# Fitting a nanobody to the helices of a cytochrome c

A proline sits between an aspartate and an arginine on a helix of cytochrome c from Acidobacteriota, a small nonpolar ring amid charged neighbors. This protein is our target, and the binder is a 113-residue nanobody.

Target sequence: MTNRRLGALAALLSLAPLPLLAAEPSRSETWMTYCAVCHGDDGKAQTEKGKEKGARDLTNRKWQDSVDDPRLLKSITKGRDKMPAFGKKLTAEEIQALVEEVRAIGGKKGS

Starting nanobody: DVQLQASGGGSVQAGGSLRLSCVASQNIVDKSIMGWYRQVPGSQRERVALIADDVKYYAGSVEGRFTISRDNAKNSIYLQMNNLKPEDSAVYYCRAGFKKVYWGQGTQVTVSS

Predicted starting complex, target first:
């Protein structure tokens, strides 16, 4: 969505002039809190925990093309194999946003 | 590309009902996260309802009054809106999550007090 407003960064106190930090567009606070430990910041699942749990490399295009969005929603909501369920920790809106982040991680189809 | 066409908006008195329809140009409704969103002037678009497989979600403000449904044979979703209130007045959009996001054109709902 090219014309949707970027999230406005609230200016902090004037006493500490920081450079404007651009938020990573494909990495939400929800992702960093719940997903990155296994899938990594980049979705490649190369973290120690991700390797231990057999987390999926979300950047794989053949896999991205083989799975539909309701399946992704269900996996995040109810869990899958060693991936925990998030349906009681996250709202439906947050989980839908995570499906979108998974697709953005898959590359050029997210444009 | 997927195109979505929403219809069924109109003007009603408070307490009335409307049924919105959204037709997709391809057979994707059963493979998509489908939803209805609404927007009033000066506000961001907000989610009203979502359907994915056998799972449905509703915004708290419409729970118990609105029902999302789909008909895969007609490649369509619907929003049954009952007991409408003036604060339900908005442009309503359908949305499909089918590997990327597709939006329909809006349909105006106006509820007079």
């Amino acid at each position: 969505m090219t014309n949707r407003r970027l999230g406005a960064l609230a200016a902090l106190l004037s006493l500490a002039p920081l450079p404007l930090l651009a938020a990573e567009p494909s990495r939400s606070e929800t992702w960093m809190t719940y997903c990155a430990v296994c899938h990594g910041d980049d979705g490649k699942a190369q973290t120690e925990k991700g390797k231990e749990k057999g987390a999926r490399d979300l950047t794989n295009r053949k896999w991205q093309d083989s799975v539909d969005d309701p399946r992704l929603l269900k996996s995040i909501t109810k869990g899958r194999d060693k991936m925990p369920a998030f349906g009681k920790k996250l709202t439906a809106e947050e989980i839908q946003a995570l499906v979108e982040e998974v697709r953005a991680i898959g590359g050029k189809k997210g444009s | 590309d997927v195109q979505l066409q929403a219809s069924g908006g109109g003007s009603v008195q408070a307490g009335g009902s409307l049924r919105l329809s959204c037709v997709a140009s391809q057979n994707i409704v059963d493979k998509s996260i489908m939803g209805w969103y609404r927007q009033v002037p000066g506000s961001q678009r907000e989610r009203v309802a979502l359907i994915a497989d056998d799972v449905k979600y509703y915004a708290g403000s419409v729970e118990g009054r609105f029902t999302i449904s789909r008909d895969n044979a007609k490649n369509s979703i619907y929003l049954q809106m009952n007991n409408l209130k003036p604060e339900d007045s908005a442009v309503y959009y359908c949305r499909a999550g089918f590997k990327k996001v597709y939006w329909g054109q809006g349909t105006q709902v106006t509820v007079s007090s």

Numbering runs sequentially along each chain, without an antibody scheme. At the start, binder I33 in CDR1, the first of three binding loops, rests against that proline, target P70. The binder's CDR2 lies by target A92 and Q96, while CDR3 reaches target D65, D69, E100 and R103.

A script picks the mutations, always in the binder, and each variant is built from and compared with the best design so far, the incumbent. However believable they look, all structures and outcomes here are computed rather than measured.

## 1. A52G/V55I

Q: In the binder's CDR2, A52 grazes target P70 and L73, and V55 has no lasting contact. Briefly: A52G/V55I and binding?

A: Predicted binding improves, making this the incumbent. Binder G52 still grazes the same pair, but I55 rests against target L73, T77 and K78, and binder D53 and D54 gain salt bridges to target K74. The larger isoleucine may reach the helix better while glycine lets the loop settle, though their contributions cannot be separated.

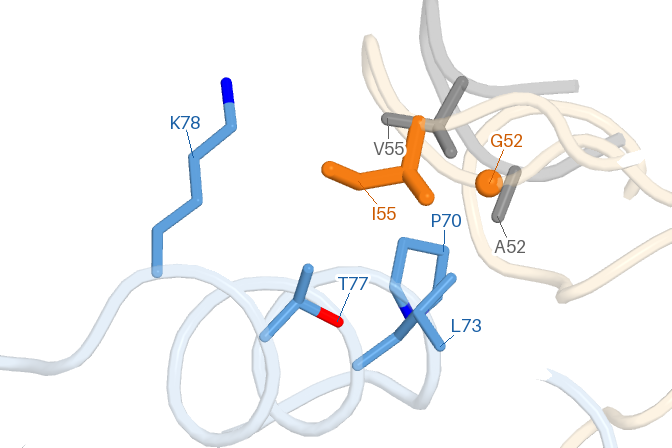
V55I and A52G beside target P70, L73, T77 and K78, with old side chains gray, new ones orange and target residues blue. Here and below, any dashes link polar atoms that lie close in one sampled model; a bond that most other predictions lack is treated as absent in the text.

## 2. S32A/G52A/Y57R/K99G

Q: Binder S32 and G52 brush target P70, and binder Y57 leans on target A92. In CDR3, K99 hydrogen-bonds to target D65 and D69 and lies against target R103. Does S32A/G52A/Y57R/K99G weaken binding?

A: Yes, predicted binding falls sharply, and the incumbent stays. No reliable pose emerges. Losing both the lysine's reach and the tyrosine's ring could loosen two separate parts of the interface.

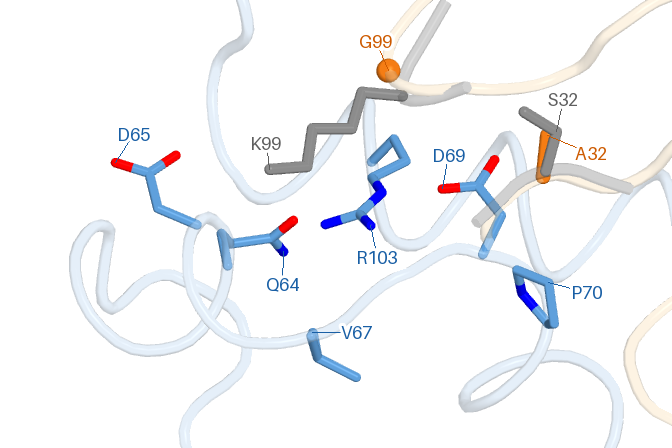
K99G and S32A overlaid on the earlier pose, near target D65, D69, P70 and R103.

## 3. D53E/R95F/G97R/V101Y

Q: Binder D53 and R95 form salt bridges with target K74 and E100, respectively. In CDR3, G97 skims target D69 and V101 touches target E100. Would D53E/R95F/G97R/V101Y strengthen the binder's grip?

A: No, the modelled grip is far weaker, and the variant cannot be placed with confidence. Phenylalanine cannot replace the arginine's salt bridge, and a large residue at binder position 97 may crowd the helix.

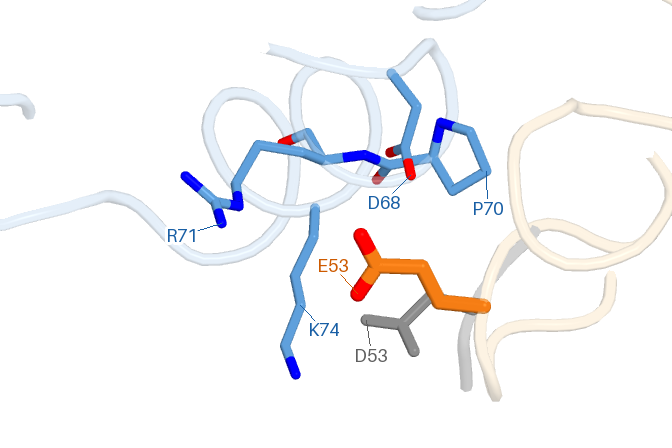
D53E superimposed on the earlier pose, with target D68, P70, R71 and K74.

## 4. D30Q/D53S/D54T/G97A

Q: Binder D53 and D54 both pair with target K74, and the latter also with target K78. Binder D30 and G97 lightly touch target P70 and D69, respectively. If we make D30Q/D53S/D54T/G97A, do we lose affinity?

A: Yes, predicted affinity drops steeply, leaving no trustworthy pose. One plausible cause is that CDR2 gives up both negative charges facing the target's lysines.

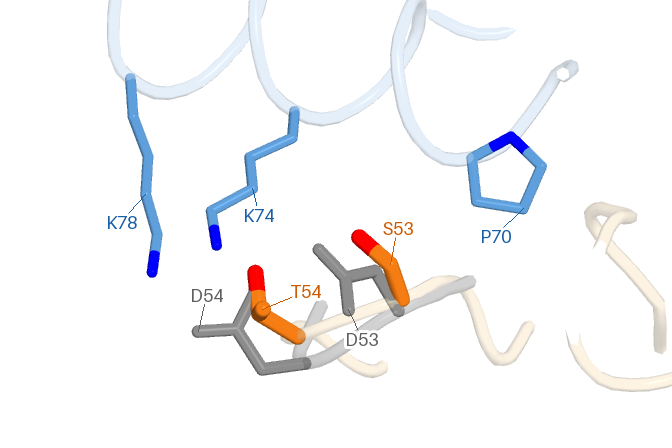
D54T and D53S laid onto the earlier pose, beside target P70, K74 and K78.

## 5. L50W/K99G

Q: Binder L50, in CDR2, just reaches target L73 and Q96, while binder K99 engages target D65, D69 and R103. Briefly: L50W/K99G and binding?

A: The pair badly impairs predicted binding, and the binder's placement is uncertain. Removing the lysine side chain is a suspect shared with variant 2, but this result cannot tell us what the tryptophan does alone.

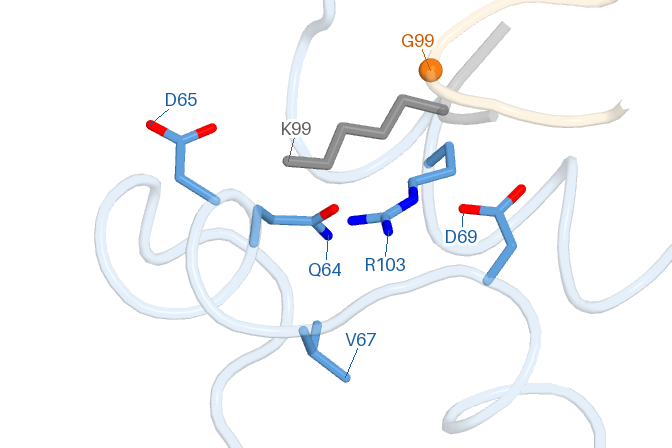
K99G overlaid on the earlier pose, among target Q64, D65, V67, D69 and R103.

## 6. S32A/Y57T/F98A/K99R

Q: Binder S32 grazes target P70, binder Y57 meets target A92, and binder F98 skims target D69. Next door, binder K99 bonds to the backbone of target D65. Does S32A/Y57T/F98A/K99R weaken binding?

A: Yes, it is predicted to. Binder T57 keeps its contact, and A98 bonds through its backbone to target D69 and touches target E100. Binder R99 bonds to the backbone of target Q64 and forms a salt bridge with target D65, but also approaches the positive target residues R103 and K108. That repulsion, or the loss of two aromatic rings, may outweigh the gains.

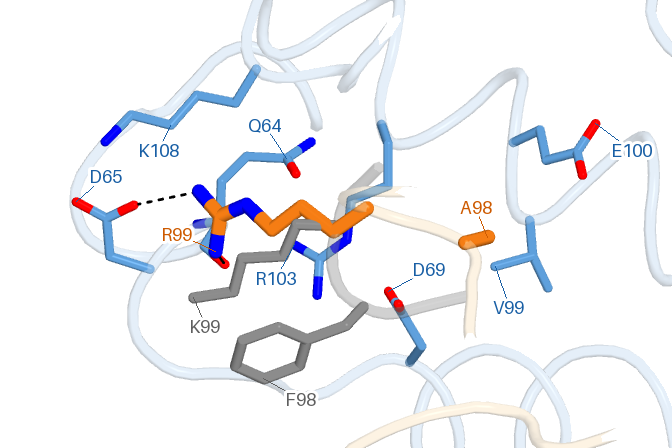
K99R and F98A with target Q64, D65, D69, E100, R103 and K108.

## 7. L50W/D53W/Y57N/G97S

Q: In CDR2, binder L50 brushes target L73 and Q96, binder D53 pairs with target K74, and binder Y57 rests on target A92. In CDR3, G97 skims target D69. Would L50W/D53W/Y57N/G97S strengthen the grip?

A: Yes, predicted binding is far stronger, and all four mutations enter the incumbent. Binder W50 presses against target L73 and A92, while W53 covers target P70, R71 and K74. Binder S97 hydrogen-bonds to target D69, and N57 only grazes target A92. Elsewhere, binder K31 gains contact with target D68, and binder D54 loses its bridge to target K78.

The broad rings probably bury nonpolar surface, including the carbon stems of the target's arginine and lysine, while serine offers a hydroxyl in little space. No single mutation can claim the gain.

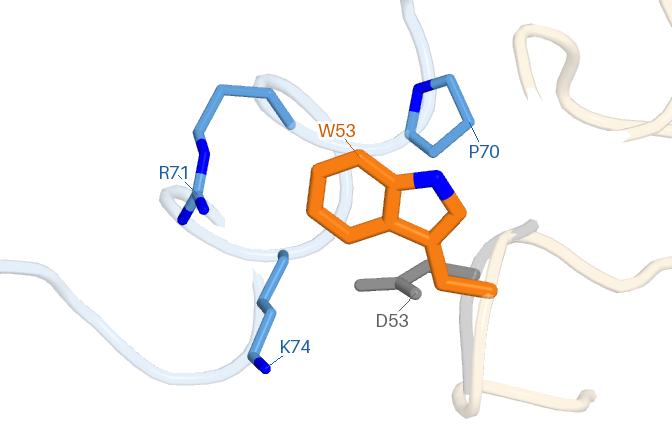
D53W beside target P70, R71 and K74.

## 8. F98V/K99G

Q: Binder F98 hardly meets target D69, whereas binder K99 bonds to target D65 and D69 and lies along target R103. If we make F98V/K99G, do we lose affinity?

A: Yes, computed affinity falls, so variant 7 remains the incumbent. Both new residues bond to target D69 through their backbones, but the contacts with target D65 and R103 disappear. Those appear to require a long side chain at binder position 99.

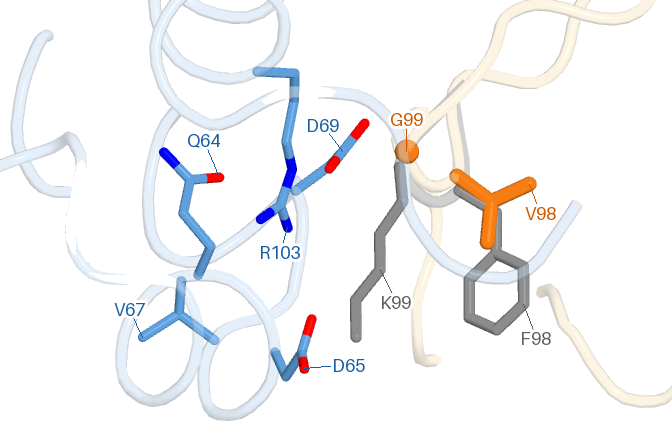
K99G and F98V near target Q64, D65, V67, D69 and R103.

## 9. W53E/D54W

Q: Binder W53 covers target P70, R71 and K74, and binder D54 forms a salt bridge with that lysine. Briefly: W53E/D54W and binding?

A: Predicted binding suffers greatly, with no dependable pose. The loop still carries a ring and an acid, but in reverse order, which suggests that their exact placement matters more than the loop's overall composition.

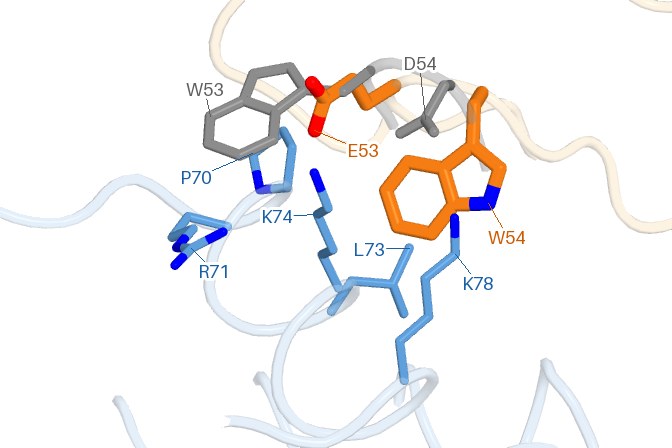
W53E and D54W with target P70, R71, L73, K74 and K78.

## 10. D30W/I33R

Q: In CDR1, binder D30 brushes target P70, while binder I33 nestles among target D69, P70, L73 and V99. Does D30W/I33R weaken binding?

A: Yes, by a wide margin in the prediction, and no convincing complex forms. Arginine would put a charge into a largely nonpolar patch, a likely penalty, although the bulky tryptophan may also contribute.

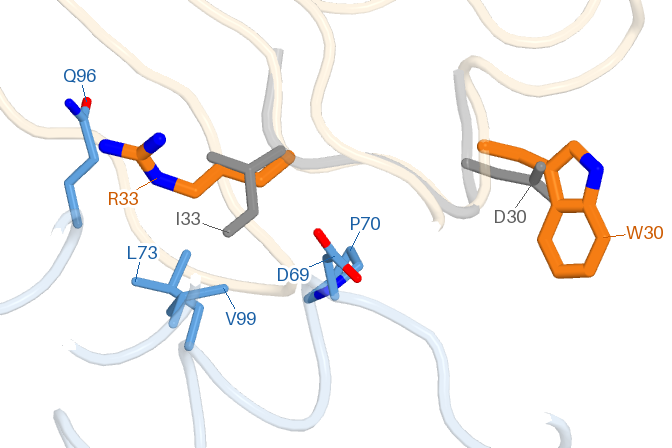
I33R and D30W superimposed on the earlier pose, near target D69, P70, L73 and V99.

## 11. D30S/F98V

Q: Binder D30 in CDR1 and F98 in CDR3 make only glancing contact with target P70 and D69, respectively. Would D30S/F98V tighten the binder's hold?

A: No, the predicted hold is much weaker. Binder S30 and V98 make the same faint contacts as their predecessors, so the contacts do not explain the loss.

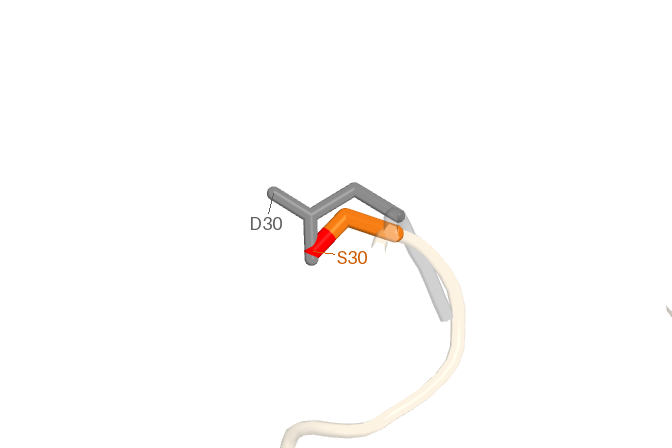
D30S, with no target residue close enough to be drawn.

## 12. S97D/V101A

Q: In CDR3, binder S97 hydrogen-bonds to target D69, and binder V101 sits against target E100. If we make S97D/V101A, do we lose affinity?

A: Yes, expected affinity falls a long way. Binder D97 puts a negative charge near target D69 and E100, and A101 has no steady contact. The framework contacts shift too: binder Y37 loses its hydrogen bond to target Q96, while binder R47 gains bonds to target Q96 and E100. Repulsion between acids, along with the lost valine packing, probably unsettles the interface.

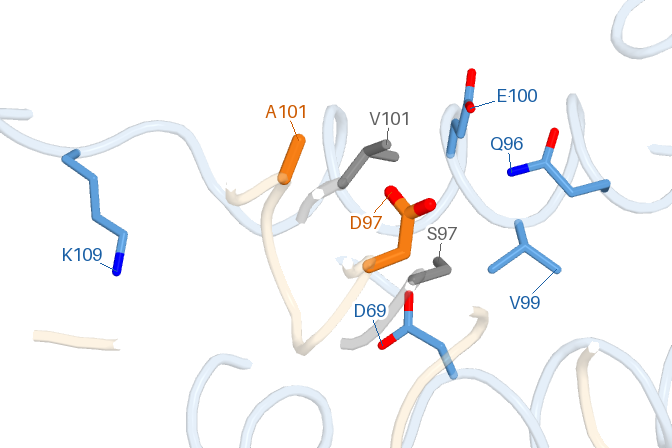
S97D and V101A among target D69, Q96, V99, E100 and K109.

## 13. D54R/F98D

Q: Binder D54 pairs with target K74, and binder F98 lies just within reach of target D69. Briefly: D54R/F98D and binding?

A: Modelled binding is severely impaired, and the pose is unresolved. Each mutation could set like charges together, arginine by the target's lysines and aspartate by the target's aspartate.

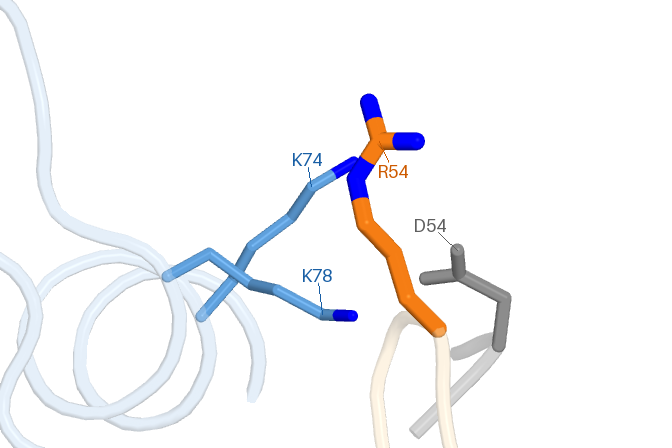
D54R laid onto the earlier pose, beside target K74 and K78.

## 14. I33T/S97L

Q: Binder I33 contacts target D69, P70, L73 and V99, and binder S97 bonds to the same aspartate. Does I33T/S97L weaken binding?

A: Yes, predicted binding is far weaker, with no credible pose to inspect. The chemistry seems mismatched twice: threonine offers the nonpolar patch less carbon, and leucine replaces a hydrogen-bonding hydroxyl with greasy bulk.

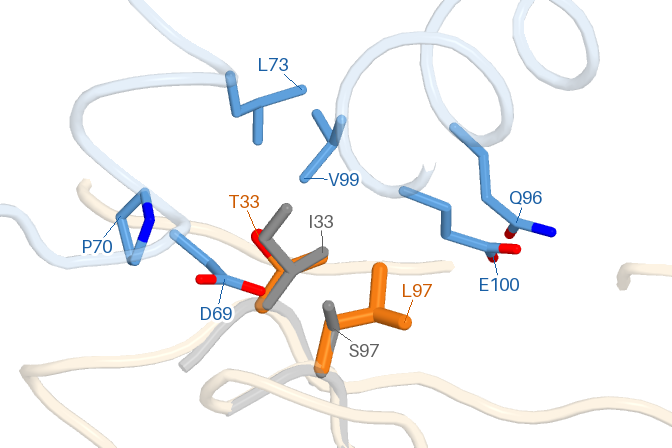
I33T and S97L overlaid on the earlier pose, with target D69, P70, L73, V99 and E100.

## 15. K31I/F98K

Q: Binder K31, in CDR1, leans on target D68, and binder F98 grazes target D69. Would K31I/F98K strengthen the grip?

A: No, the computed grip weakens greatly, and the binder has no reliable placement. Isoleucine removes a positive charge beside a target acid, which may hurt. Every variant replacing binder F98 has also lost ground, so its ring might support the loop's shape, though it never changes alone.

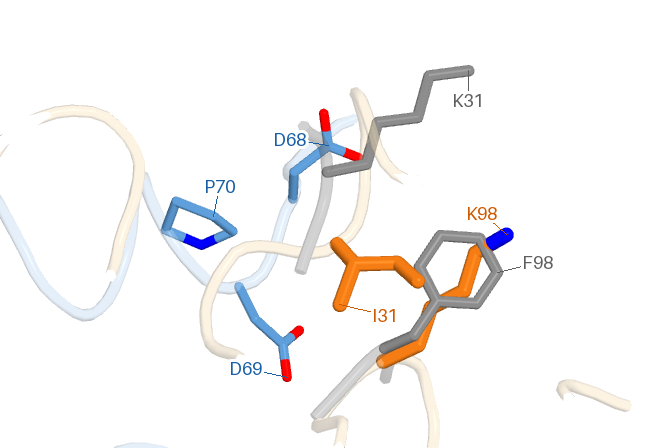
K31I and F98K superimposed on the earlier pose, near target D68, D69 and P70.

## 16. W50L/G52A/N57Y/K99G

Q: Binder W50 presses on target L73 and A92, binder G52 skims target P70 and L73, and binder N57 brushes target A92. Binder K99 engages target D65, D69 and R103. If we make W50L/G52A/N57Y/K99G, do we lose affinity?

A: Yes, predicted affinity declines. Binder L50, A52 and Y57 settle against target Q96, P70 and A92, respectively, while G99 keeps only the backbone bond to target D69. The new packing apparently cannot make up for the missing tryptophan and lysine.

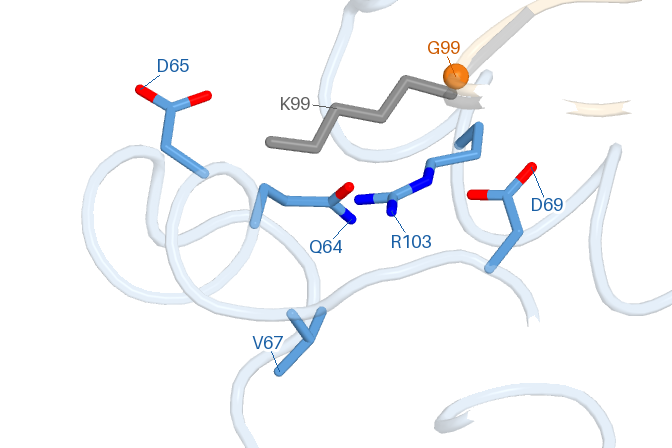
K99G beside target Q64, D65, V67, D69 and R103.

## 17. W50L/W53G/N57F/K99R

Q: Binder W50 and W53 together cover target P70, R71, L73, K74 and A92. Binder N57 grazes that alanine, and binder K99 bonds to target D65 and D69. Briefly: W50L/W53G/N57F/K99R and binding?

A: The set impairs predicted binding. Binder L50 and F57 meet target Q96 and A92, respectively, but G53 scarcely reaches target P70. Binder R99 bonds to the backbone of target Q64 and pairs with target D65, close to the like charge of target R103. Losing both tryptophans is the likeliest cost.

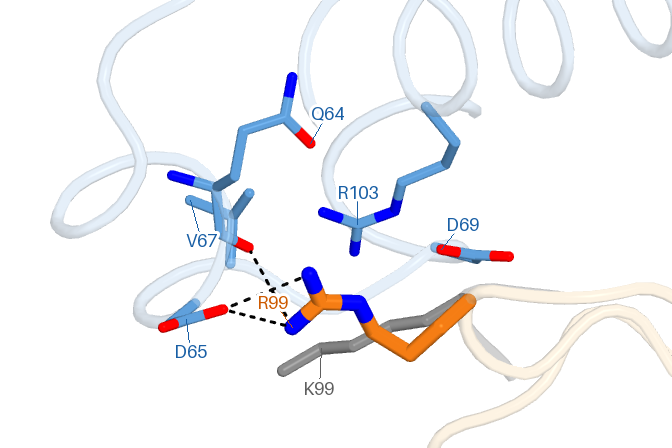
K99R with target Q64, D65, V67, D69 and R103.

## 18. K56I/K99R

Q: Binder K56, in CDR2, has no steady contact. Binder K99 bonds to target D65 and D69 and rests against target R103. Does K56I/K99R weaken binding?

A: No, it strengthens predicted binding, and this variant becomes the incumbent. Binder R99 keeps the lysine's contacts and adds a hydrogen bond to the backbone of target V67, despite the nearby positive charge of target R103. Binder I56 makes no lasting contact, while binder W50 gains one with target Q96.

Arginine's branched tip may suit neighboring backbone carbonyls. However, it bonds differently in variants 6 and 17, which both lose, so context seems to matter, and K56I may help indirectly.

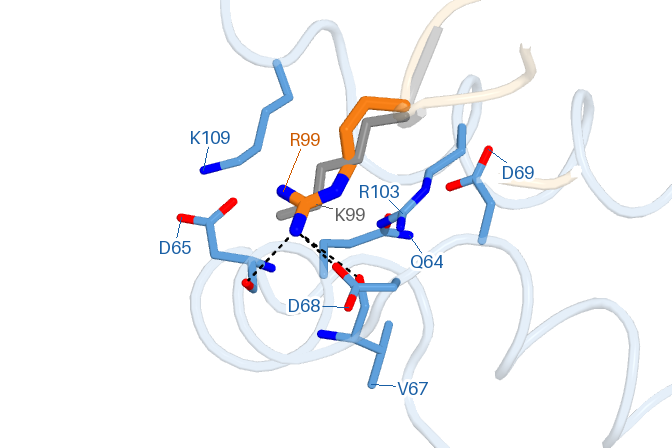
K99R among target Q64, D65, V67, D68, D69, R103 and K109.

## What this target wants

The best design overall is variant 18, which is predicted to bind far better than the start and has a confidently modelled interface. It carries L50W/A52G/D53W/V55I/K56I/Y57N/G97S/K99R.

Final nanobody: DVQLQASGGGSVQAGGSLRLSCVASQNIVDKSIMGWYRQVPGSQRERVAWIGWDIINYAGSVEGRFTISRDNAKNSIYLQMNNLKPEDSAVYYCRASFRKVYWGQGTQVTVSS

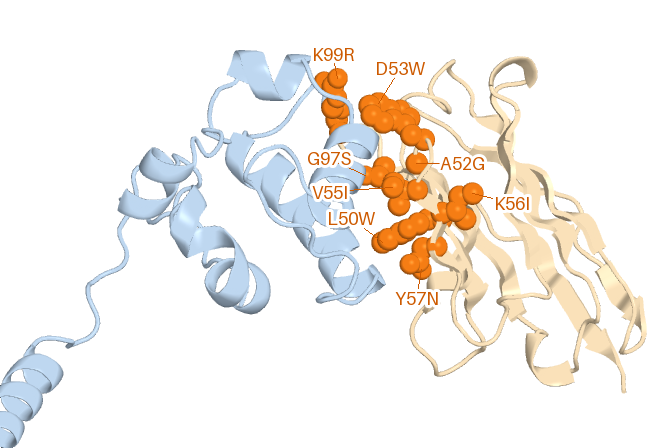
The whole final complex, with the target pale blue, the binder pale orange and side chains that differ from the start shown as orange spheres.

The predictions favor generous nonpolar coverage of the target's helices. Binder I33 fits the patch around target P70, L73 and V99, and binder I55 lies along target L73, K74, T77 and K78. Tryptophan suits binder position 50, against target A92 and Q96, and position 53, over target P70 and R71.

Around that packing, they favor matched polar partners: an acid at binder 54 for target K74, arginine at binder 95 for target E100, and lysine at binder 31 beside target D68. A small hydroxyl at binder 97 serves target D69, and a long hydrogen-bond donor at binder 99 reaches the target backbone at D65 and V67. The binder's framework helps too, with Y37 bonding to target Q96 and R47 pairing with target E93.

They disfavor polar or charged replacements for binder I33, an acid or a bulky residue at 97, glycine at 99, and loss of the acid at 54. Even binder D30 and F98, which hardly touch the target, appear best left alone. Because every variant changes several residues, these preferences are inferred from combinations and remain tentative for any single position.